The target was a LysR family transcriptional regulator from Theionarchaea archaeon.

Target sequence: MKACCKIWLESYDGKFILGEGTAQLLHAIEEKGSLSEAARLREISYAHAWRKIREIEKNLGTKVVKRRRGGKSGGSSFLTGEGKALLEEYEQLKKSVEAALQV

Starting nanobody, numbered sequentially along the chain: QVQLQESGGGLVQAGGSLRLSCAASGRSISEYHMGWFRQAPGKEREFVAAIYAGVRFRYDADSVKGRFAISRDNAKNTVYLQMNSLKPEDTAVYYCAAMRPNRGEFEPENINYWGQGTQVTVSS

This is the structural model for those sequences.
Amino acid sequence: MKACCKIWLESYDGKFILGEGTAQLLHAIEEKGSLSEAARLREISYAHAWRKIREIEKNLGTKVVKRRRGGKSGGSSFLTGEGKALLEEYEQLKKSVEAALQV
Amino acid sequence: QVQLQESGGGLVQAGGSLRLSCAASGRSISEYHMGWFRQAPGKEREFVAAIYAGVRFRYDADSVKGRFAISRDNAKNTVYLQMNSLKPEDTAVYYCAAMRPNRGEFEPENINYWGQGTQVTVSS
């Protein structure tokens, strides 16, 4: 028998910030450099992906994704420094909890 | 209006430690993203660390990660920067900063209030 858990981060007043699904979306953005490609990889619509990102940003209070407008249409998307730090914090927490559960 | 006053700067040998304080008045720091920037002679202000309003979240510049720790005490309306393992390249004037949430990234152009600065000098 194997213990499992679900982990997410909230603001102090209980608003959702980041969980596994949204962490995977942020990982996909970092990997692909494009929100549209990240959304495709996560099998969600582009509009839905942006909605998830804006909810994170609203509840965290700062930007986690920004666009670089290149000369070509579509541009690129990448994590802000805050976005990378948030994702790292989530992954470190997840790693620590998973290690504790393996006993 | 928010007024920010830094203290705790000084001269320290490389490898040493200092703790900076930023006392705020006018409004509660719990309403703001709070942080520190620094400026060496002839350079632009650079981000050091931030602690974010309403969340258990902070973000450190790569150059200080693992060595500096930002914290706050809402009851004293004060933000701290614990600086350990100081290096000569940490020499700068350190500025406390306050930014309203949802103005963008914690960057100089988005800061609502600045402190006057405190000098930190790290000798070899």
């Amino acid at each position: 028998m194997k213990a499992c858990c679900k982990i997410w981060l909230e603001s102090y007043d209980g608003k959702f910030i980041l969980g596994e699904g949204t962490a995977q979306l942020l990982h996909a953005i970092e990997e692909k450099g494009s929100l549209s490609e990240a959304a495709r990889l996560r099998e969600i619509s582009y509009a839905h992906a942006w909605r998830k990102i804006r909810e994170i940003e609203k509840n965290l209070g700062t930007k986690v994704v920004k666009r670089r407008r290149g000369g070509k249409s579509g541009g690129s998307s990448f994590l802000t420094g805050e976005g990378k730090a948030l994702l790292e914090e989530y992954e470190q927490l997840k790693k620590s909890v998973e290690a504790a559960l393996q006993v | 209006q928010v007024q920010l006053q830094e203290s705790g700067g000084g001269l320290v040998q490389a490898g040493g430690s200092l703790r900076l304080s930023c006392a705020a008045s006018g409004r509660s720091i719990s309403e703001y993203h709070m942080g520190w920037f620094r400026q060496a002679p002839g350079k632009e202000r650079e981000f050091v660390a931030a602690i974010y309003a309403g969340v258990r979240f902070r973000y450190d510049a790569d150059s200080v990660k693992g060595r500096f720790a930002i914290s706050r005490d809402n009851a004293k309306n004060t933000v701290y920067l614990q600086m350990n393992s100081l290096k000569p390249e940490d020499t700068a004037v350190y500025y406390c900063a306050a930014m309203r949430p949802n103005r963008g990234e914690f960057e100089p152009e988005n800061i609502n209030y600045w402190g006057q600065g405190t000098q930190v000098t790290v000798s070899s």

All structures and outcomes here were computed rather than measured, and may not reflect real binding.

Round 1 tried G54T in the binder's CDR2, where glycine made a backbone hydrogen bond with the target's Y12. The change was predicted to render the binder far less potent than the baseline, here the starting design. No reliable placement on the target emerged. Threonine branches close to the backbone, which may have suited this stretch of loop poorly.

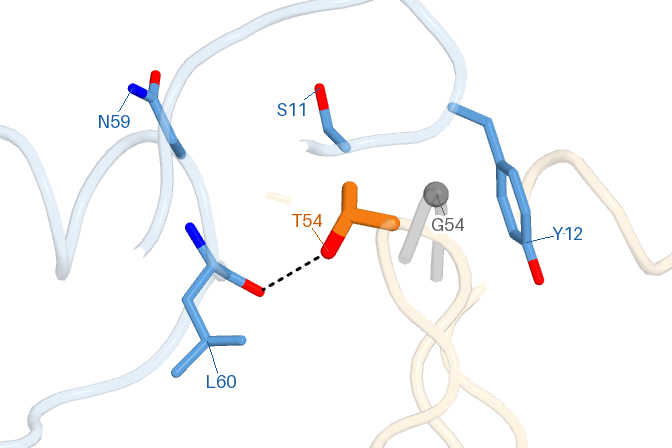
G54T near target S11, Y12, N59 and L60, with the old side chain gray, the new one orange and target residues blue. Here and below, any dashes link polar atoms that lie close in one sampled model; some don't hold up in repeat predictions, and the text doesn't count them.

Round 2 combined G54A/R56N, replacing the same glycine and a CDR2 arginine that rested against the target's Y12. With these changes, the binder was expected to bind far worse. The modelled complex was too uncertain for its contacts to explain why, and neither change could be blamed alone.

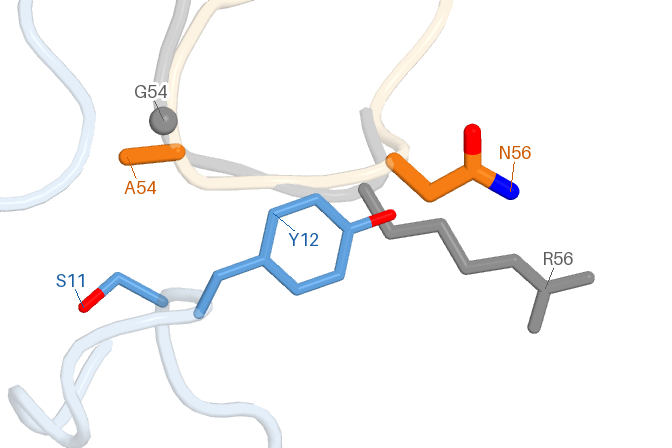
G54A/R56N beside target S11 and Y12.

Round 3 tested R56N/F106K, again replacing the arginine beside target Y12, along with a CDR3 phenylalanine whose backbone hydrogen-bonded to target E82. This variant was a weaker predicted binder than the baseline. N56 still lay against Y12, but K106 lost the E82 bond and only grazed target G61 and T62. The binder's N102 also stopped packing against G61, and its E105 lost a salt bridge to target K66. These losses suggested a disturbed CDR3, although neither change was isolated.

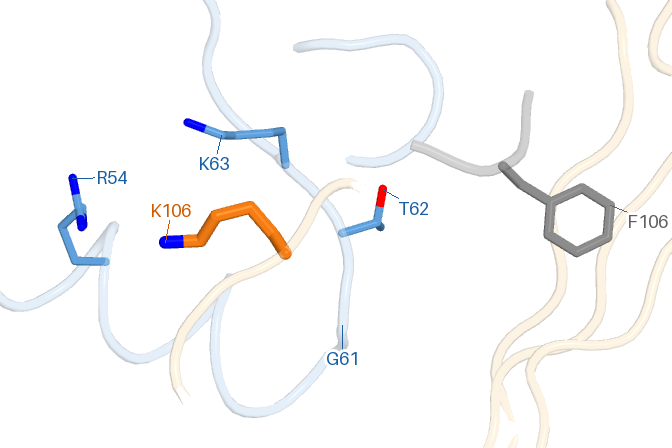
F106K near target R54, G61, T62 and K63, with the old binder laid onto the new pose.

Round 4 paired G54T/F106V, at positions whose backbones bonded to target Y12 and E82 respectively. The binder's modelled hold was far weaker, and no dependable complex was found. G54T had done much the same alone, so little could be learned about the valine.

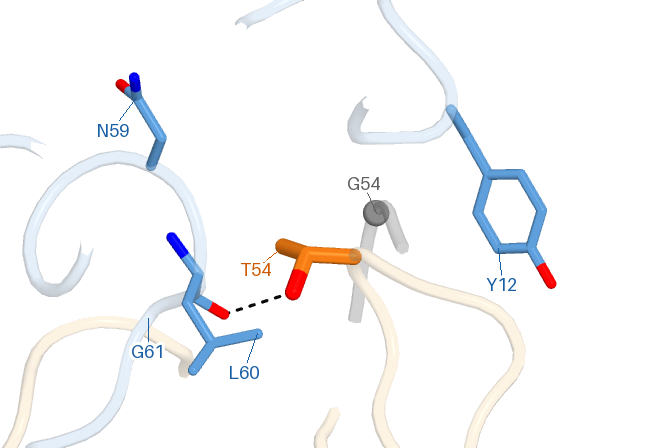
G54T with target Y12, N59, L60 and G61.

Round 5 introduced Y52R in CDR2, where tyrosine lay against target T62 and E82 and hydrogen-bonded to the latter. Predicted affinity came out far behind the baseline, and the binder could not be placed with confidence. Arginine might seem a natural partner for glutamate, but it probably could not reproduce the fit of the flat ring and its hydroxyl.

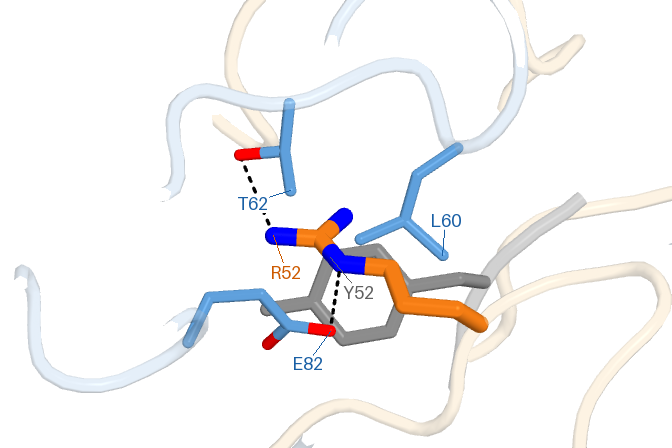
Y52R among target L60, T62 and E82.

Round 6 made the changes A53Q/F106E. The CDR2 alanine only brushed target L60, while the phenylalanine's backbone bonded to target E82. The computed outcome was a steep decline, with no trustworthy binding arrangement. Glutamine may have crowded its surroundings, or the new glutamate may have been repelled by E82.

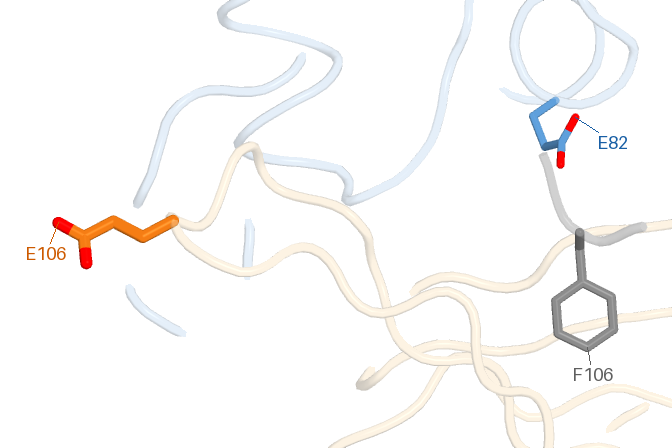
F106E beside target E82, with the variant laid onto the earlier design's pose.

Round 7 tried R56P, replacing the arginine that leaned on target Y12. The change was predicted to make the binder more potent, and the variant became the baseline. Proline kept the contact with Y12 and added no new partner. Its ring restricts the backbone, so it may have steadied CDR2 in a shape suited to binding.

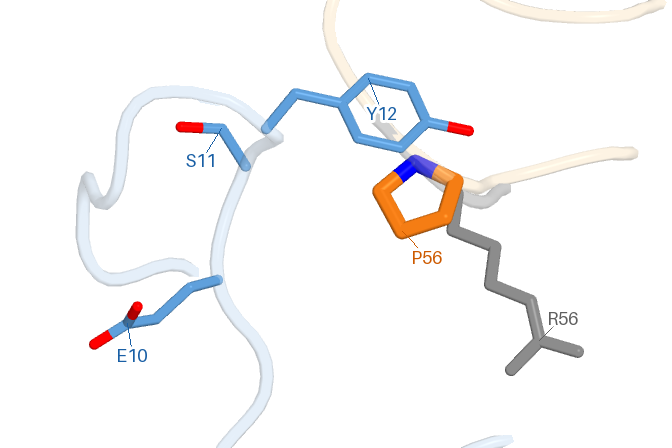
R56P next to target E10, S11 and Y12.

Round 8 tested N102R in CDR3, where asparagine packed against target G61 and shared a backbone hydrogen bond with it. With this change, the binder was expected to bind worse. The backbone of R102 bonded to target G61 and T62, but the packing on G61 was gone. The binder's R103 now met target E57 and approached the like-charged target R54. A long, positive side chain beside R103 may have cost more than the new contacts returned.

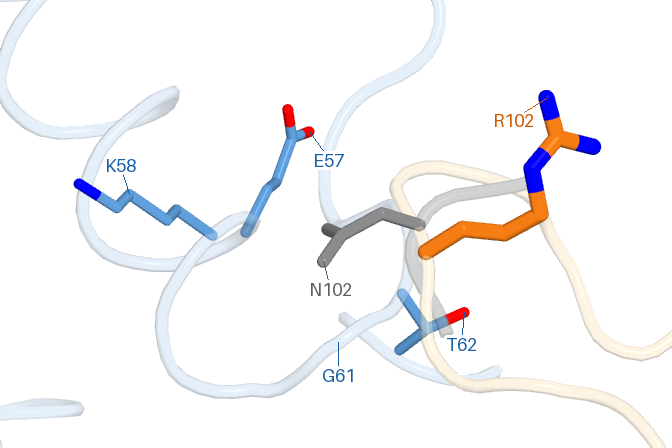
N102R near target E57, K58, G61 and T62.

Round 9 combined N102G/G104Q, replacing that asparagine on target G61 and a CDR3 glycine whose backbone bonded to target T62. The variant was a stronger predicted binder, and both changes joined R56P in the baseline. G102 made backbone bonds with G61 and T62, while Q104 kept the T62 bond and added one to the backbone of target K63. The binder's R103 again lay by target E57 and R54, so that shift alone did not explain the gain. CDR3 probably fitted the target's loop more closely, although the credit could not be divided between the changes.

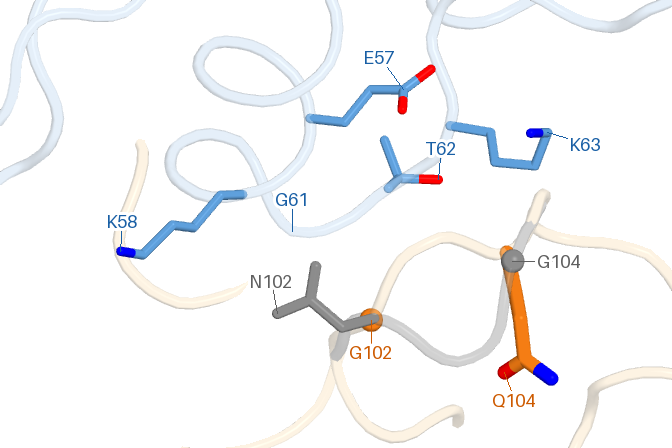
N102G/G104Q along target E57, K58, G61, T62 and K63.

Round 10 introduced Y59R in CDR2, where tyrosine rested on G81, E82 and A85 of a target helix. The modelled hold was stronger, and the change was carried forward. Arginine preserved that packing and formed a salt bridge with E82, while the binder's R103 settled against target R54. The likely advantage was a side chain that could lie along the helix and also complement its negative charge.

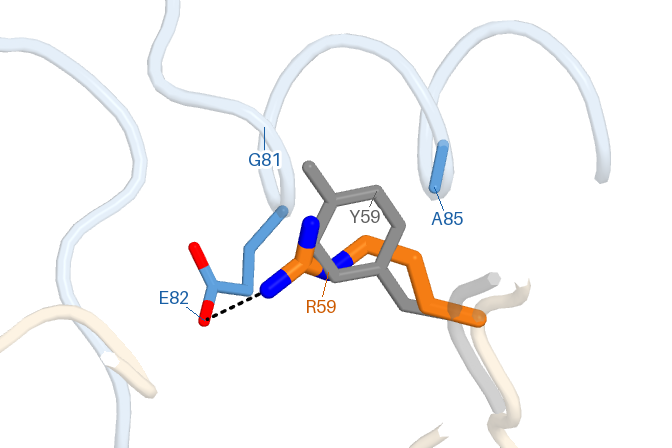
Y59R against target G81, E82 and A85.

Round 11 tried P101V at a CDR3 proline that scarcely reached target G61. Predicted affinity came out about even, so proline stayed. Valine packed more fully against G61, but this small extra contact apparently mattered little.

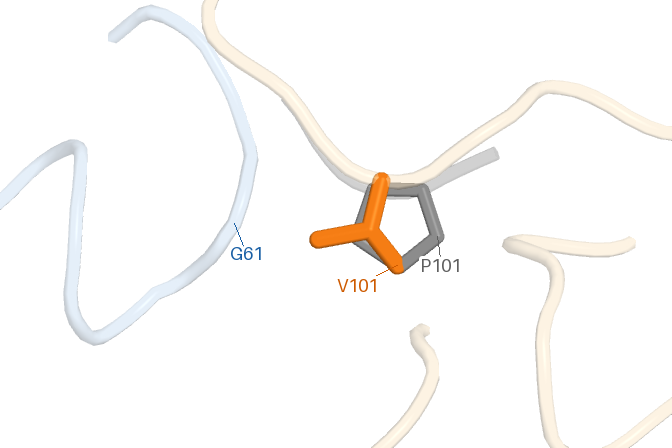
P101V beside target G61.

Round 12 made the change R58Y, at a CDR2 position with no consistent target contact. The computed outcome was essentially no change, and the baseline stood. Tyrosine found no lasting partner either. A salt bridge between the binder's framework K65 and target E88 disappeared, suggesting that this bridge was not essential.

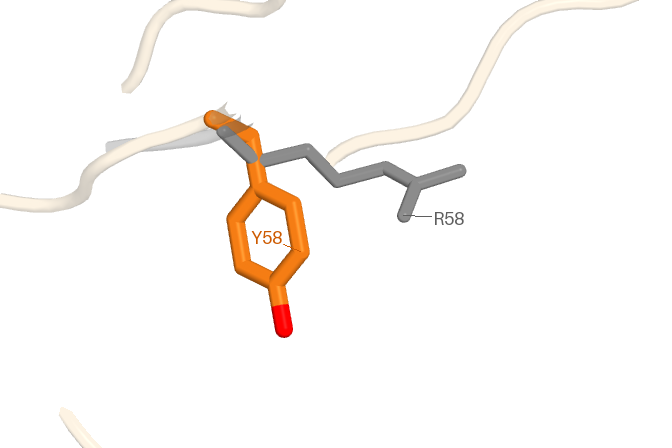
R58Y, with no target residue close enough to be drawn.

Round 13 tested G54H, returning to the glycine bonded to the backbone of target Y12. The change left the binder about equally potent in the prediction and was not adopted. Histidine retained the backbone bond, so glycine was not strictly required. Histidine may have fitted because it lacks threonine's early branch, or the improved baseline may have been more forgiving than the starting design.

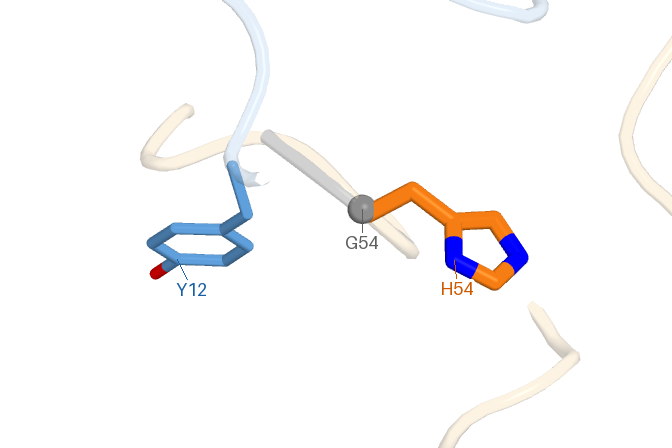
G54H next to target Y12.

Round 14 introduced Q104R, where the glutamine's backbone bonded to target T62 and K63. With arginine, the binder was expected to bind about equally well, and glutamine was kept. The bonds persisted, and the binder's E105 gained packing against target K66. This position seemed to work mainly through its backbone.

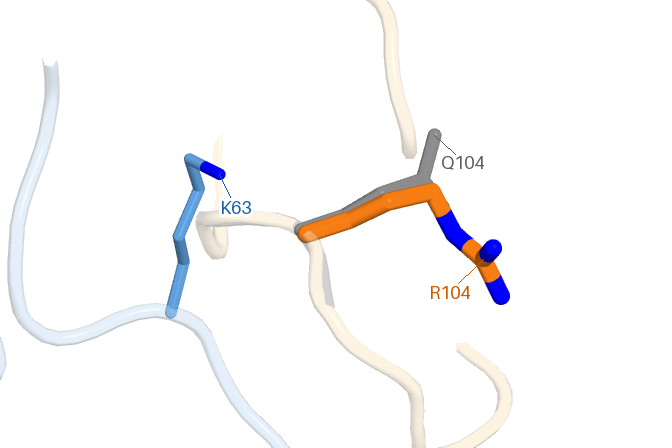
Q104R beside target K63.

Round 15 tried F57Q in CDR2, where phenylalanine nestled among the target's helical residues L60, E82, A85 and L86. The variant was a far weaker predicted binder. Glutamine still touched L60 and L86 and reached target E89, but lost E82 and A85, while the binder's R103 drew near the like-charged target K63. A polar amide was probably a poor substitute for an aromatic ring on this largely hydrophobic patch.

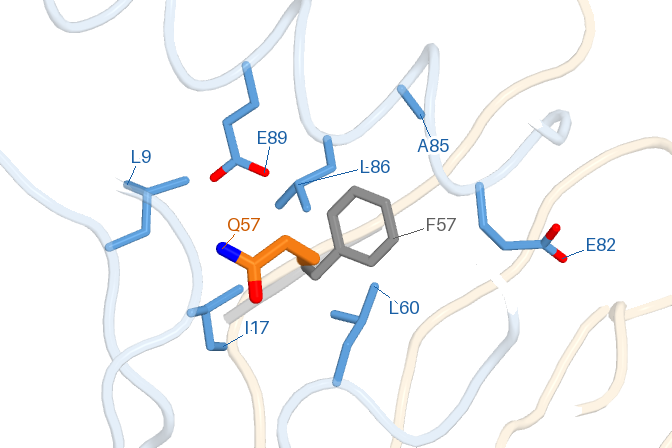
F57Q among target L9, I17, L60, E82, A85, L86 and E89.

Round 16 paired Y52N/F57L, replacing the tyrosine on target T62 and E82 and the phenylalanine on that same patch. The modelled hold was weaker, so the baseline remained. N52 hydrogen-bonded to the backbone of target L60 instead, and L57 kept target L60, A85 and L86, but neither touched E82. The milder decline than with F57Q suggested that leucine preserved useful hydrophobic packing, although the separate effects were unknown.

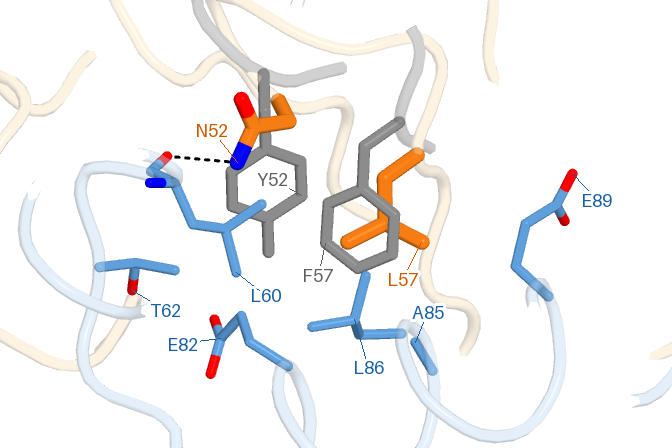
Y52N/F57L with target L60, T62, E82, A85, L86 and E89.

The best design overall was R56P/Y59R/N102G/G104Q, which had a confidently modelled interface and was predicted to bind far better than the starting nanobody.

Final sequence: QVQLQESGGGLVQAGGSLRLSCAASGRSISEYHMGWFRQAPGKEREFVAAIYAGVPFRRDADSVKGRFAISRDNAKNTVYLQMNSLKPEDTAVYYCAAMRPGRQEFEPENINYWGQGTQVTVSS

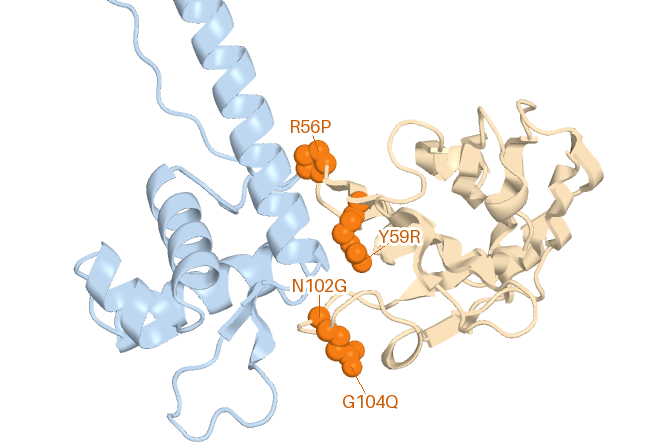
The whole final complex, with the target pale blue, the binder pale orange and side chains that differ from the start as orange spheres.

Against this target, the predictions favored a CDR2 with aromatic side chains at two positions: Y52 on target T62 and E82, and F57 on the hydrophobic patch of target L60, A85 and L86. They also favored proline at binder position 56, against target Y12, and arginine at 59, paired with E82. In CDR3 they favored backbone hydrogen bonds to the target's G61 to K63 loop, obtained with glycine at 102 together with glutamine or arginine at 104. The binder's H33, V55 and E105 also made contacts but were never varied, while positions 58 and 101 tolerated the substitutions tried.

The predictions argued against arginine at binder positions 52 or 102, glutamine at 57, and threonine at 54, although histidine was tolerated there on a later baseline. Keeping F106 was the cautious choice, since every variant that replaced it fell behind, though always alongside another change. Positive charge near target E82 was not enough by itself: it was predicted to help at position 59, where the existing packing survived.